Interviewer: The starting design is a 75-residue minibinder: MELKEDLKELKERLEVVKKETGDDKSFKRFEKAAEKFFKAVEENLDKNPNMQPFFYLFLINMPEVLESFVKFKLQ

Its target is an Mbt repeat protein from Strongyloidea: KGEDPPFAPDDVTPDKIRSWNANENVSLGWKKGMRFELMDPLAQMFNELRVASVLEVLKGGYLRVGMDGPDVETECIPLHCTSPFMFPVGYARKYNIHLEGPNDTESFDWNDYLQQSGAVAAPEYLFRRTPERAYMDHFQVSVIGAKLEASDMCENHLVCPATVAAHKGRLLQIHFDGWEDSYDQLFDVQYVHVSQIIRIL

In silico complex, binder last:
């Protein structure tokens, strides 16, 4: 209803989050070669998006995806098509997020890239949709020594005062007090982990 | 301090997933990222306690990624 879904890493699976946007176990419409923007779930910082490709369409709604570049085939991961880490082409530009391209230049243009590669962008309807303001009405940020709400992974010792610095569509820009702005992180607004990190206790 | 217990649990989960996925090259990328993460914790935890929240950011995302490997292999 307007409450953030709870998430405890031990008790909650991605399936619970995925059911919010889709009831399908099949990745309808996704095709090998489609391009999108990826928040690398294995990155040390969540502050940029990467130019990415669908390398393989798997059963059960899963996709093998990779970040474009010389290592795309060896640095790939499987993700469900409803993954919160996947964004349509143009998302980074629309919300002023850094987009890292496959070449090492400081500029990247999707139109030129798609034309030169012959690839197509994954259509926007394939991506998770999130009501932009539904969950922000329930967030609070405070400074306290506290355990996380679900608490089963981070008990009593995680103290990280943080502020919601911006809304970037589905993403919240989270500023950690006492750190430079370059350490701000981007979290999906419906991802339970954000409420656990910034919850007032 | 609870980070040490969370790291132990992650290592245990990695062993289970490794057994189920074998030598899938996608899982090797995950293993490499986890090893880099464990090294960063070992080198910085005592010296930079303010880094602890960033270590937990990595841990929060792991269940979804690990589950993707399990569900992919079980299909």
């Amino acid at each position: 209803k307007g409450e953030d879904p709870p998430f405890a890493p031990d008790d909650v699976t991605p399936d619970k989050i995925r059911s919010w946007n889709a009831n399908e176990n099949v990745s309808l419409g996704w095709k090998k070669g489609m391009r999108f923007e990826l928040m690398d779930p294995l990155a040390q910082m969540f502050n940029e998006l990467r130019v990415a490709s669908v390398l393989e369409v798997l059963k059960g709604g899963y996709l093998r995806v990779g970040m474009d570049g010389p290592d795309v085939e060896t640095e790939c991961i499987p993700l469900h098509c409803t993954s919160p880490f996947m964004f349509p082409v143009g998302y980074a530009r629309k919300y002023n997020i850094h987009l890292e391209g496959p070449n090492d230049t400081e500029s990247f243009d999707w139109n030129d890239y798609l034309q030169q590669s012959g690839a197509v962008a994954a259509p926007e309807y394939l991506f998770r949709r999130t009501p932009e303001r539904a969950y922000m009405d329930h967030f609070q940020v405070s400074v306290i020594g506290a355990k996380l709400e679900a608490s089963d992974m981070c008990e009593n010792h995680l103290v990280c005062p943080a502020t919601v610095a911006a809304h970037k569509g589905r993403l919240l820009q989270i500023h950690f007090d006492g750190w430079e702005d370059s350490y701000d992180q981007l979290f999906d607004v419906q991802y339970v982990h954000v409420s656990q990190i910034i919850r007032i206790l | 301090m609870e980070l040490k217990e969370d790291l132990k649990e992650l290592k245990e989960r990695l062993e289970v997933v490794k057994k189920e996925t074998g030598d899938d090259k996608s899982f090797k990328r995950f293993e490499k990222a986890a090893e880099k993460f464990f090294k960063a914790v070992e080198e910085n935890l005592d010296k930079n306690p303010n880094m602890q929240p960033f270590f937990y950011l990595f841990l929060i995302n792991m269940p979804e990624v690990l589950e993707s490997f399990v569900k992919f292999k079980l299909q």

How does the binder sit?

Designer: It has no reliably predicted position on the target. All structures and binding effects here are computed, with none measured.

Interviewer: What does E64I do, in the binder's third helix?

Designer: Glu64 has no contacts we can trust. With isoleucine, computed binding goes up, making this variant the current lead. Ile64 rests against target Phe85 and Tyr191, whose rings probably suit a hydrocarbon better than a charge.

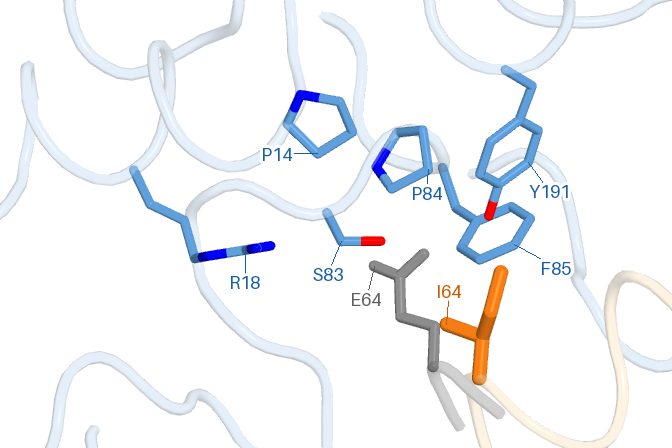
E64I near target Phe85 and Tyr191, with the old side chain gray, the new one orange and target residues blue. These views use one predicted model apiece and draw its polar contacts as dashes; the discussion ignores those that don't recur across predictions.

Interviewer: And F58N, where the phenylalanine touches target Ala43?

Designer: It is predicted to stabilize the complex greatly, and is kept. The binder shifts, and its Asn58 hydrogen-bonds to the backbone of target Ala43 while touching Phe46. A small amide seems to satisfy a polar group that the ring cannot.

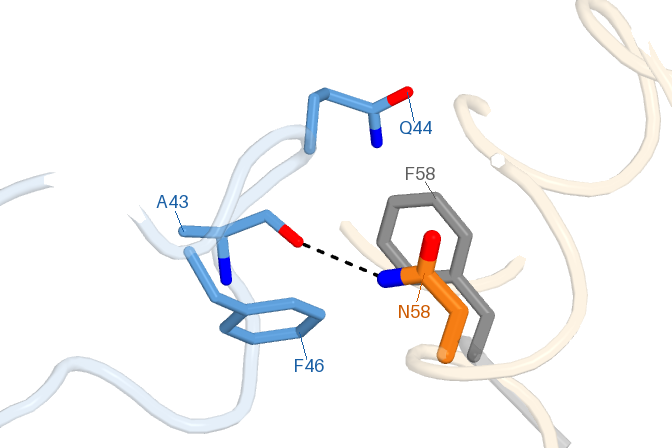
F58N beside target Ala43, Gln44 and Phe46.

Interviewer: Binder Pro53 lies against target Cys160 and Phe176. What about P53T?

Designer: Computed binding goes down, so proline stays. The pose shifts, with threonine only grazing target Ala162 and Phe176. Proline's compact ring may fit this spot more closely.

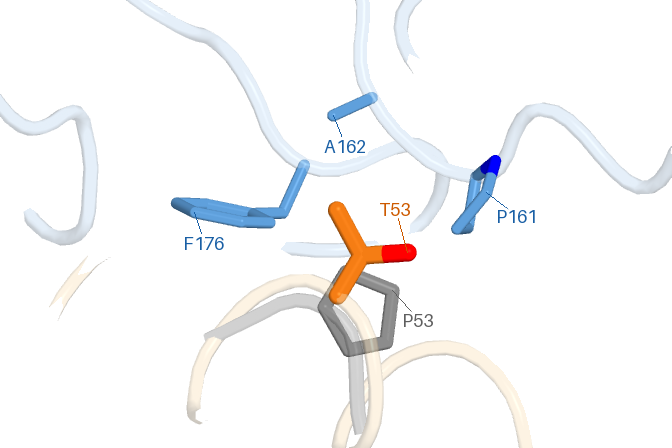
P53T near target Ala162 and Phe176, with the old binder overlaid on the new pose.

Interviewer: Farther along that helix, Phe69 meets target Pro78. What follows from F69N?

Designer: Computed binding falls steeply. The binder sits differently, and Asn69 finds no lasting partner. Aromatic rings stack well on proline, so the substitution probably removes an anchor.

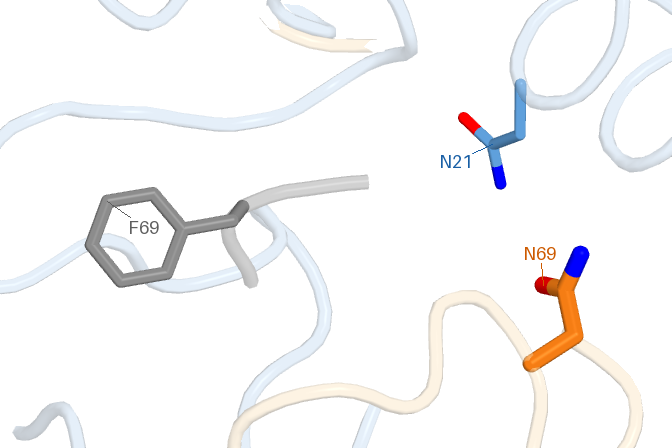
F69N and target Asn21, with the old binder overlaid on the new pose.

Interviewer: What if P53K replaces the proline beside target Cys160 and Phe176?

Designer: That is predicted to destabilize the complex severely. No dependable pose remains to explain it, though a long, charged chain plausibly suits this nonpolar spot poorly.

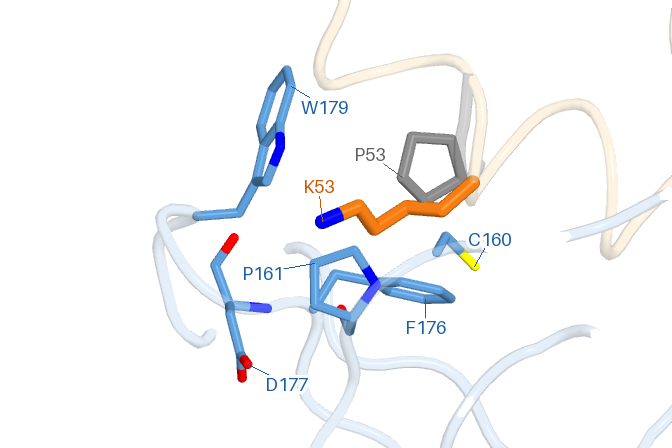
P53K overlaid on the earlier pose, near target Cys160, Phe176 and Trp179.

Interviewer: How do F54H, L57D and I64W fare together?

Designer: In the current lead, Phe54 touches target Phe176, Trp179 and Tyr183; Leu57 touches target Phe46, Gln185 and Phe187; and Ile64 touches target Phe85 and Tyr191. Computed binding drops sharply. In a different pose, His54 meets target Val159 and Arg199, Asp57 forms a salt bridge with that arginine, and Trp64 adds target Pro84. Polar replacements may forfeit the aromatic patch, but no single substitution can be blamed.

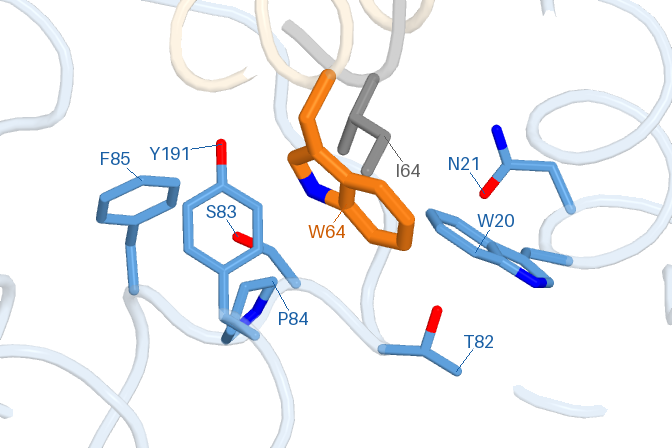
I64W near target Pro84, Phe85 and Tyr191, with the old binder overlaid on the new pose.

Interviewer: And E2D, F54A and L57I?

Designer: Glu2, in the first helix, touches target His157, while binder Phe54 and Leu57 cover that aromatic patch. This variant is predicted to destabilize the complex strongly. Asp2 loses contact and Ala54 merely brushes target Gln44, though Ile57 still reaches aromatic rings. Losing the Phe54 ring is a plausible cause, but it isn't isolated.

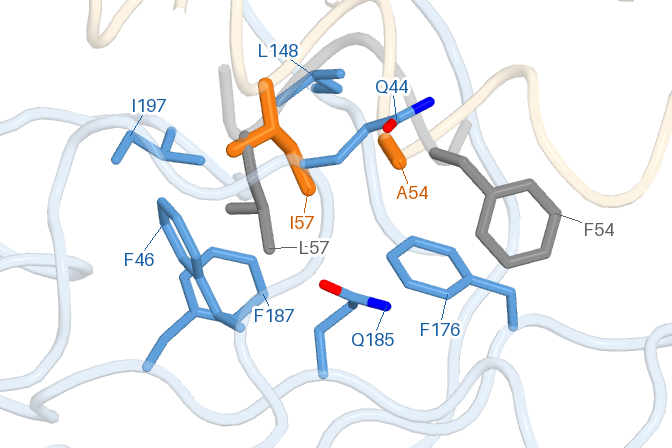
L57I and F54A near target Gln44, Phe46, Phe176 and Phe187.

Interviewer: What about R29Y, in the second helix?

Designer: Arg29 forms a salt bridge with target Asp40 and contacts Leu42 and Glu75. Computed binding rises, and the substitution joins the current lead. Tyr29 hydrogen-bonds to Asp40 and adds target Met67 and Ile77, apparently serving both polar and greasy neighbours. Binder Asp24 also gains a salt bridge with target Arg64.

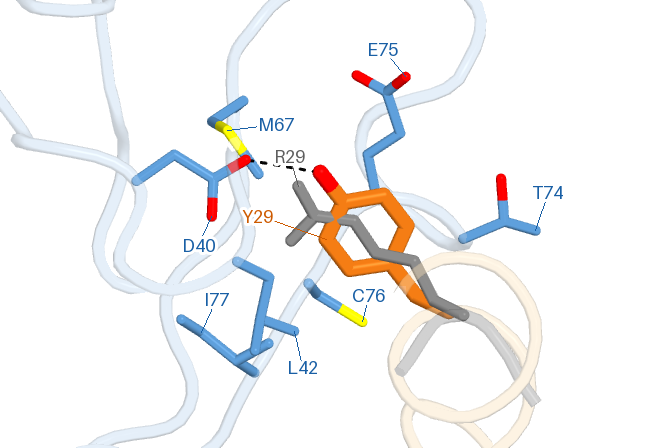
R29Y among target Asp40, Leu42, Met67, Glu75 and Ile77.

Interviewer: What happens with D24L, A33L and Y56V?

Designer: Asp24 makes that salt bridge from a loop, Ala33 touches target Leu42, and Tyr56 grazes target Ile197. Computed binding goes down a long way. The pose shifts: Leu24 has no steady partner, Leu33 stays on Leu42, and Val56 meets target Leu158 and Cys160. Binder Ser26 also loses its hydrogen bond to target Arg64. The contacts don't single out a cause.

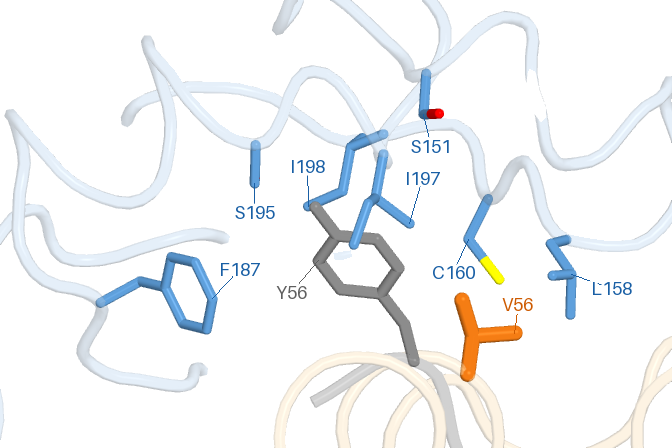
Y56V near target Leu158, Cys160 and Ile197.

Interviewer: Binder Phe30 also leans on target Leu42. What does F30E do?

Designer: It is predicted to destabilize the complex greatly, and the binder's placement becomes uncertain. A carboxylate is probably a poor partner for leucine, and might also disturb the binder's own helix packing.

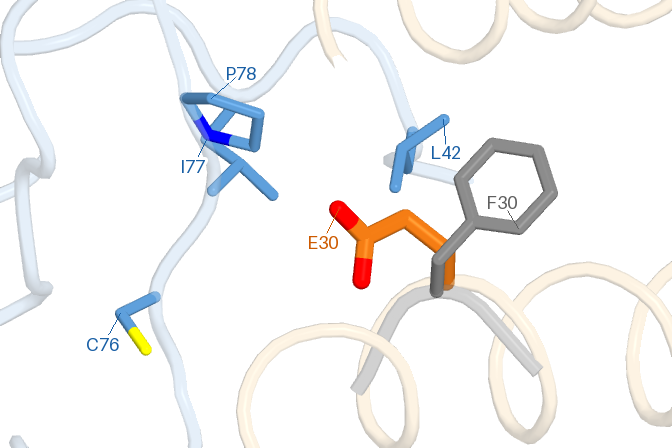
F30E near target Leu42, Ile77 and Pro78.

Interviewer: And S26A, where the serine hydrogen-bonds to target Arg64 and touches Cys76?

Designer: Computed binding goes down sharply. Ala26 still touches Cys76, but its side chain cannot hydrogen-bond, and binder Lys25 and Gln75 lose contacts too. The hydroxyl likely helps secure this end of the second helix.

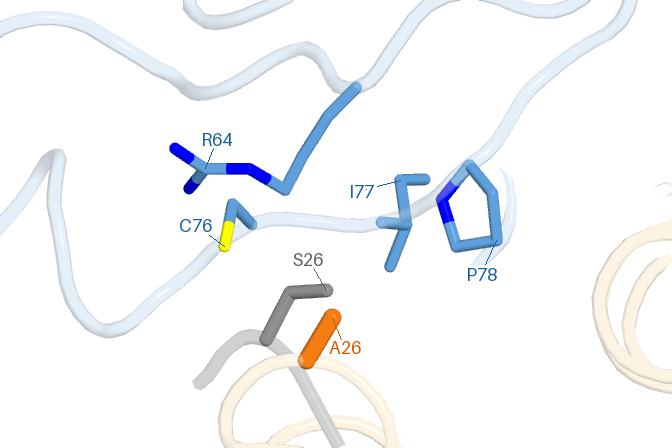
S26A beside target Arg64 and Cys76.

Interviewer: How about E2Y, N50M and L57Y?

Designer: Glu2 now skims target Asp152 and His157, Asn50 rests on target Trp179, and Leu57 contacts target Phe46, Gln185 and Phe187. Computed binding is about unchanged, so the current lead stands. Tyr2 reaches target Glu155, Met50 makes only light contact, and Tyr57 adds target Tyr191 and Ile197. Binder Phe54 loses target Trp179 and Tyr183, so gains and losses may cancel.

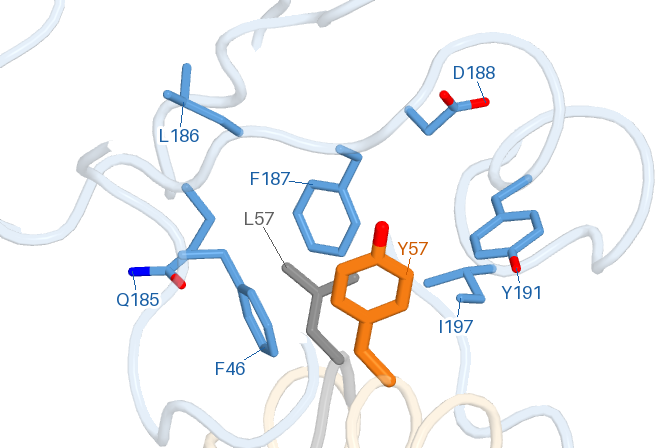
L57Y among target Phe46, Phe187, Tyr191 and Ile197.

Interviewer: What does L57F alone do on that same patch?

Designer: Computed binding holds roughly level, and leucine stays. Phe57 keeps the leucine's partners and adds target Phe176, which suggests leucine already covers enough of this surface.

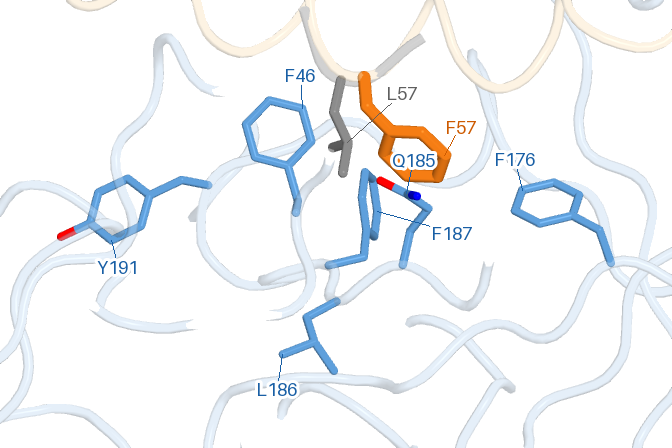
L57F among target Phe46, Phe176, Gln185 and Phe187.

Interviewer: And D24T, at the salt bridge with target Arg64?

Designer: It is predicted neither to stabilize nor to destabilize the complex appreciably, and isn't kept. Thr24 makes no lasting contact. As the pose shifts, binder Ser26 trades its hydrogen bond to Arg64 for one to the backbone of target Cys76. The salt bridge seems dispensable, perhaps because the serine finds another partner.

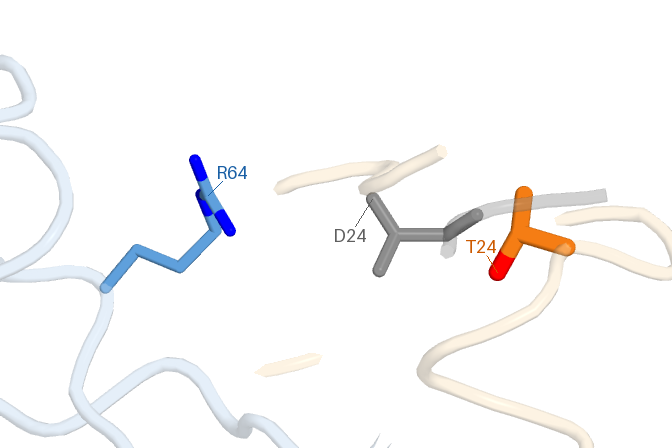
D24T beside target Arg64.

Interviewer: What comes of D6M, E9R and N50G?

Designer: Asp6 and Glu9, in the first helix, have no steady target contacts, while Asn50 rests on target Trp179. Together the substitutions are predicted to stabilize the complex, and all are kept. Met6 and Arg9 remain out of contact, and Gly50 only brushes target Cys160 and Trp179, so the contacts don't explain the gain.

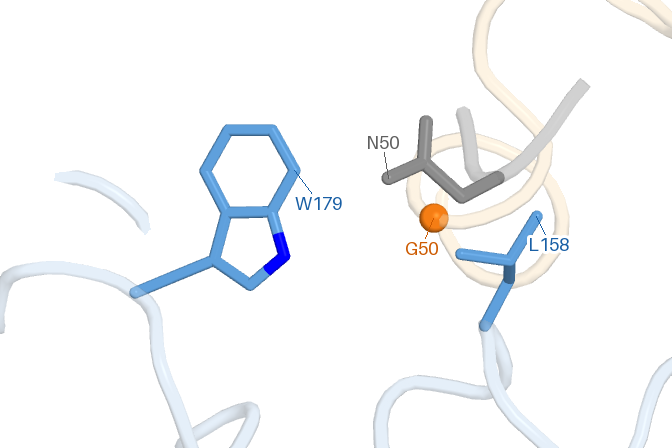
N50G near target Leu158 and Trp179.

Interviewer: Which design is best overall?

Designer: The one carrying D6M, E9R, R29Y, N50G, F58N and E64I, with a confidently modelled interface and computed binding far above the start: MELKEMLKRLKERLEVVKKETGDDKSFKYFEKAAEKFFKAVEENLDKNPGMQPFFYLNLINMPIVLESFVKFKLQ

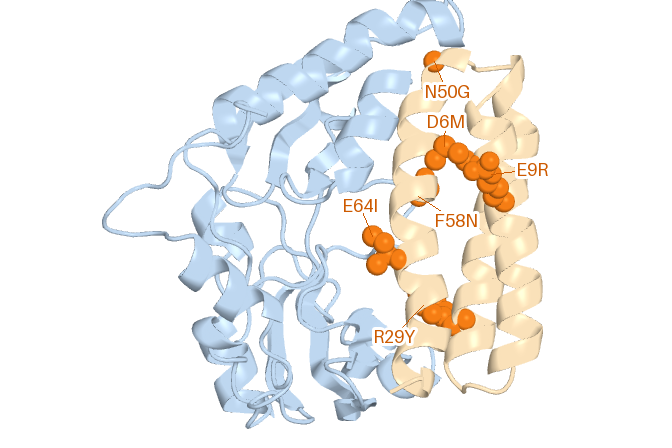
The final complex, with the target pale blue, the binder pale orange and side chains that differ from the start as orange spheres.

Interviewer: What does this target want from a binder?

Designer: The predictions favor a largely hydrophobic third helix. That means Pro53 against target Cys160 and Phe176, Phe54 by target Trp179 and Tyr183, leucine or phenylalanine at 57 by target Phe46 and Phe187, Ile64 on target Phe85 and Tyr191, and Phe69 on target Pro78. Within that face, they favor a small polar Asn58 that can bond to the target's backbone.

On the second helix, they favor Tyr29 and Phe30 around target Leu42, plus a hydrogen-bonding serine at 26. They disfavor removing that hydroxyl or putting polar or charged side chains at binder positions 30, 53 and 69. Replacing Phe54 also looks risky, though that evidence comes only from combined substitutions.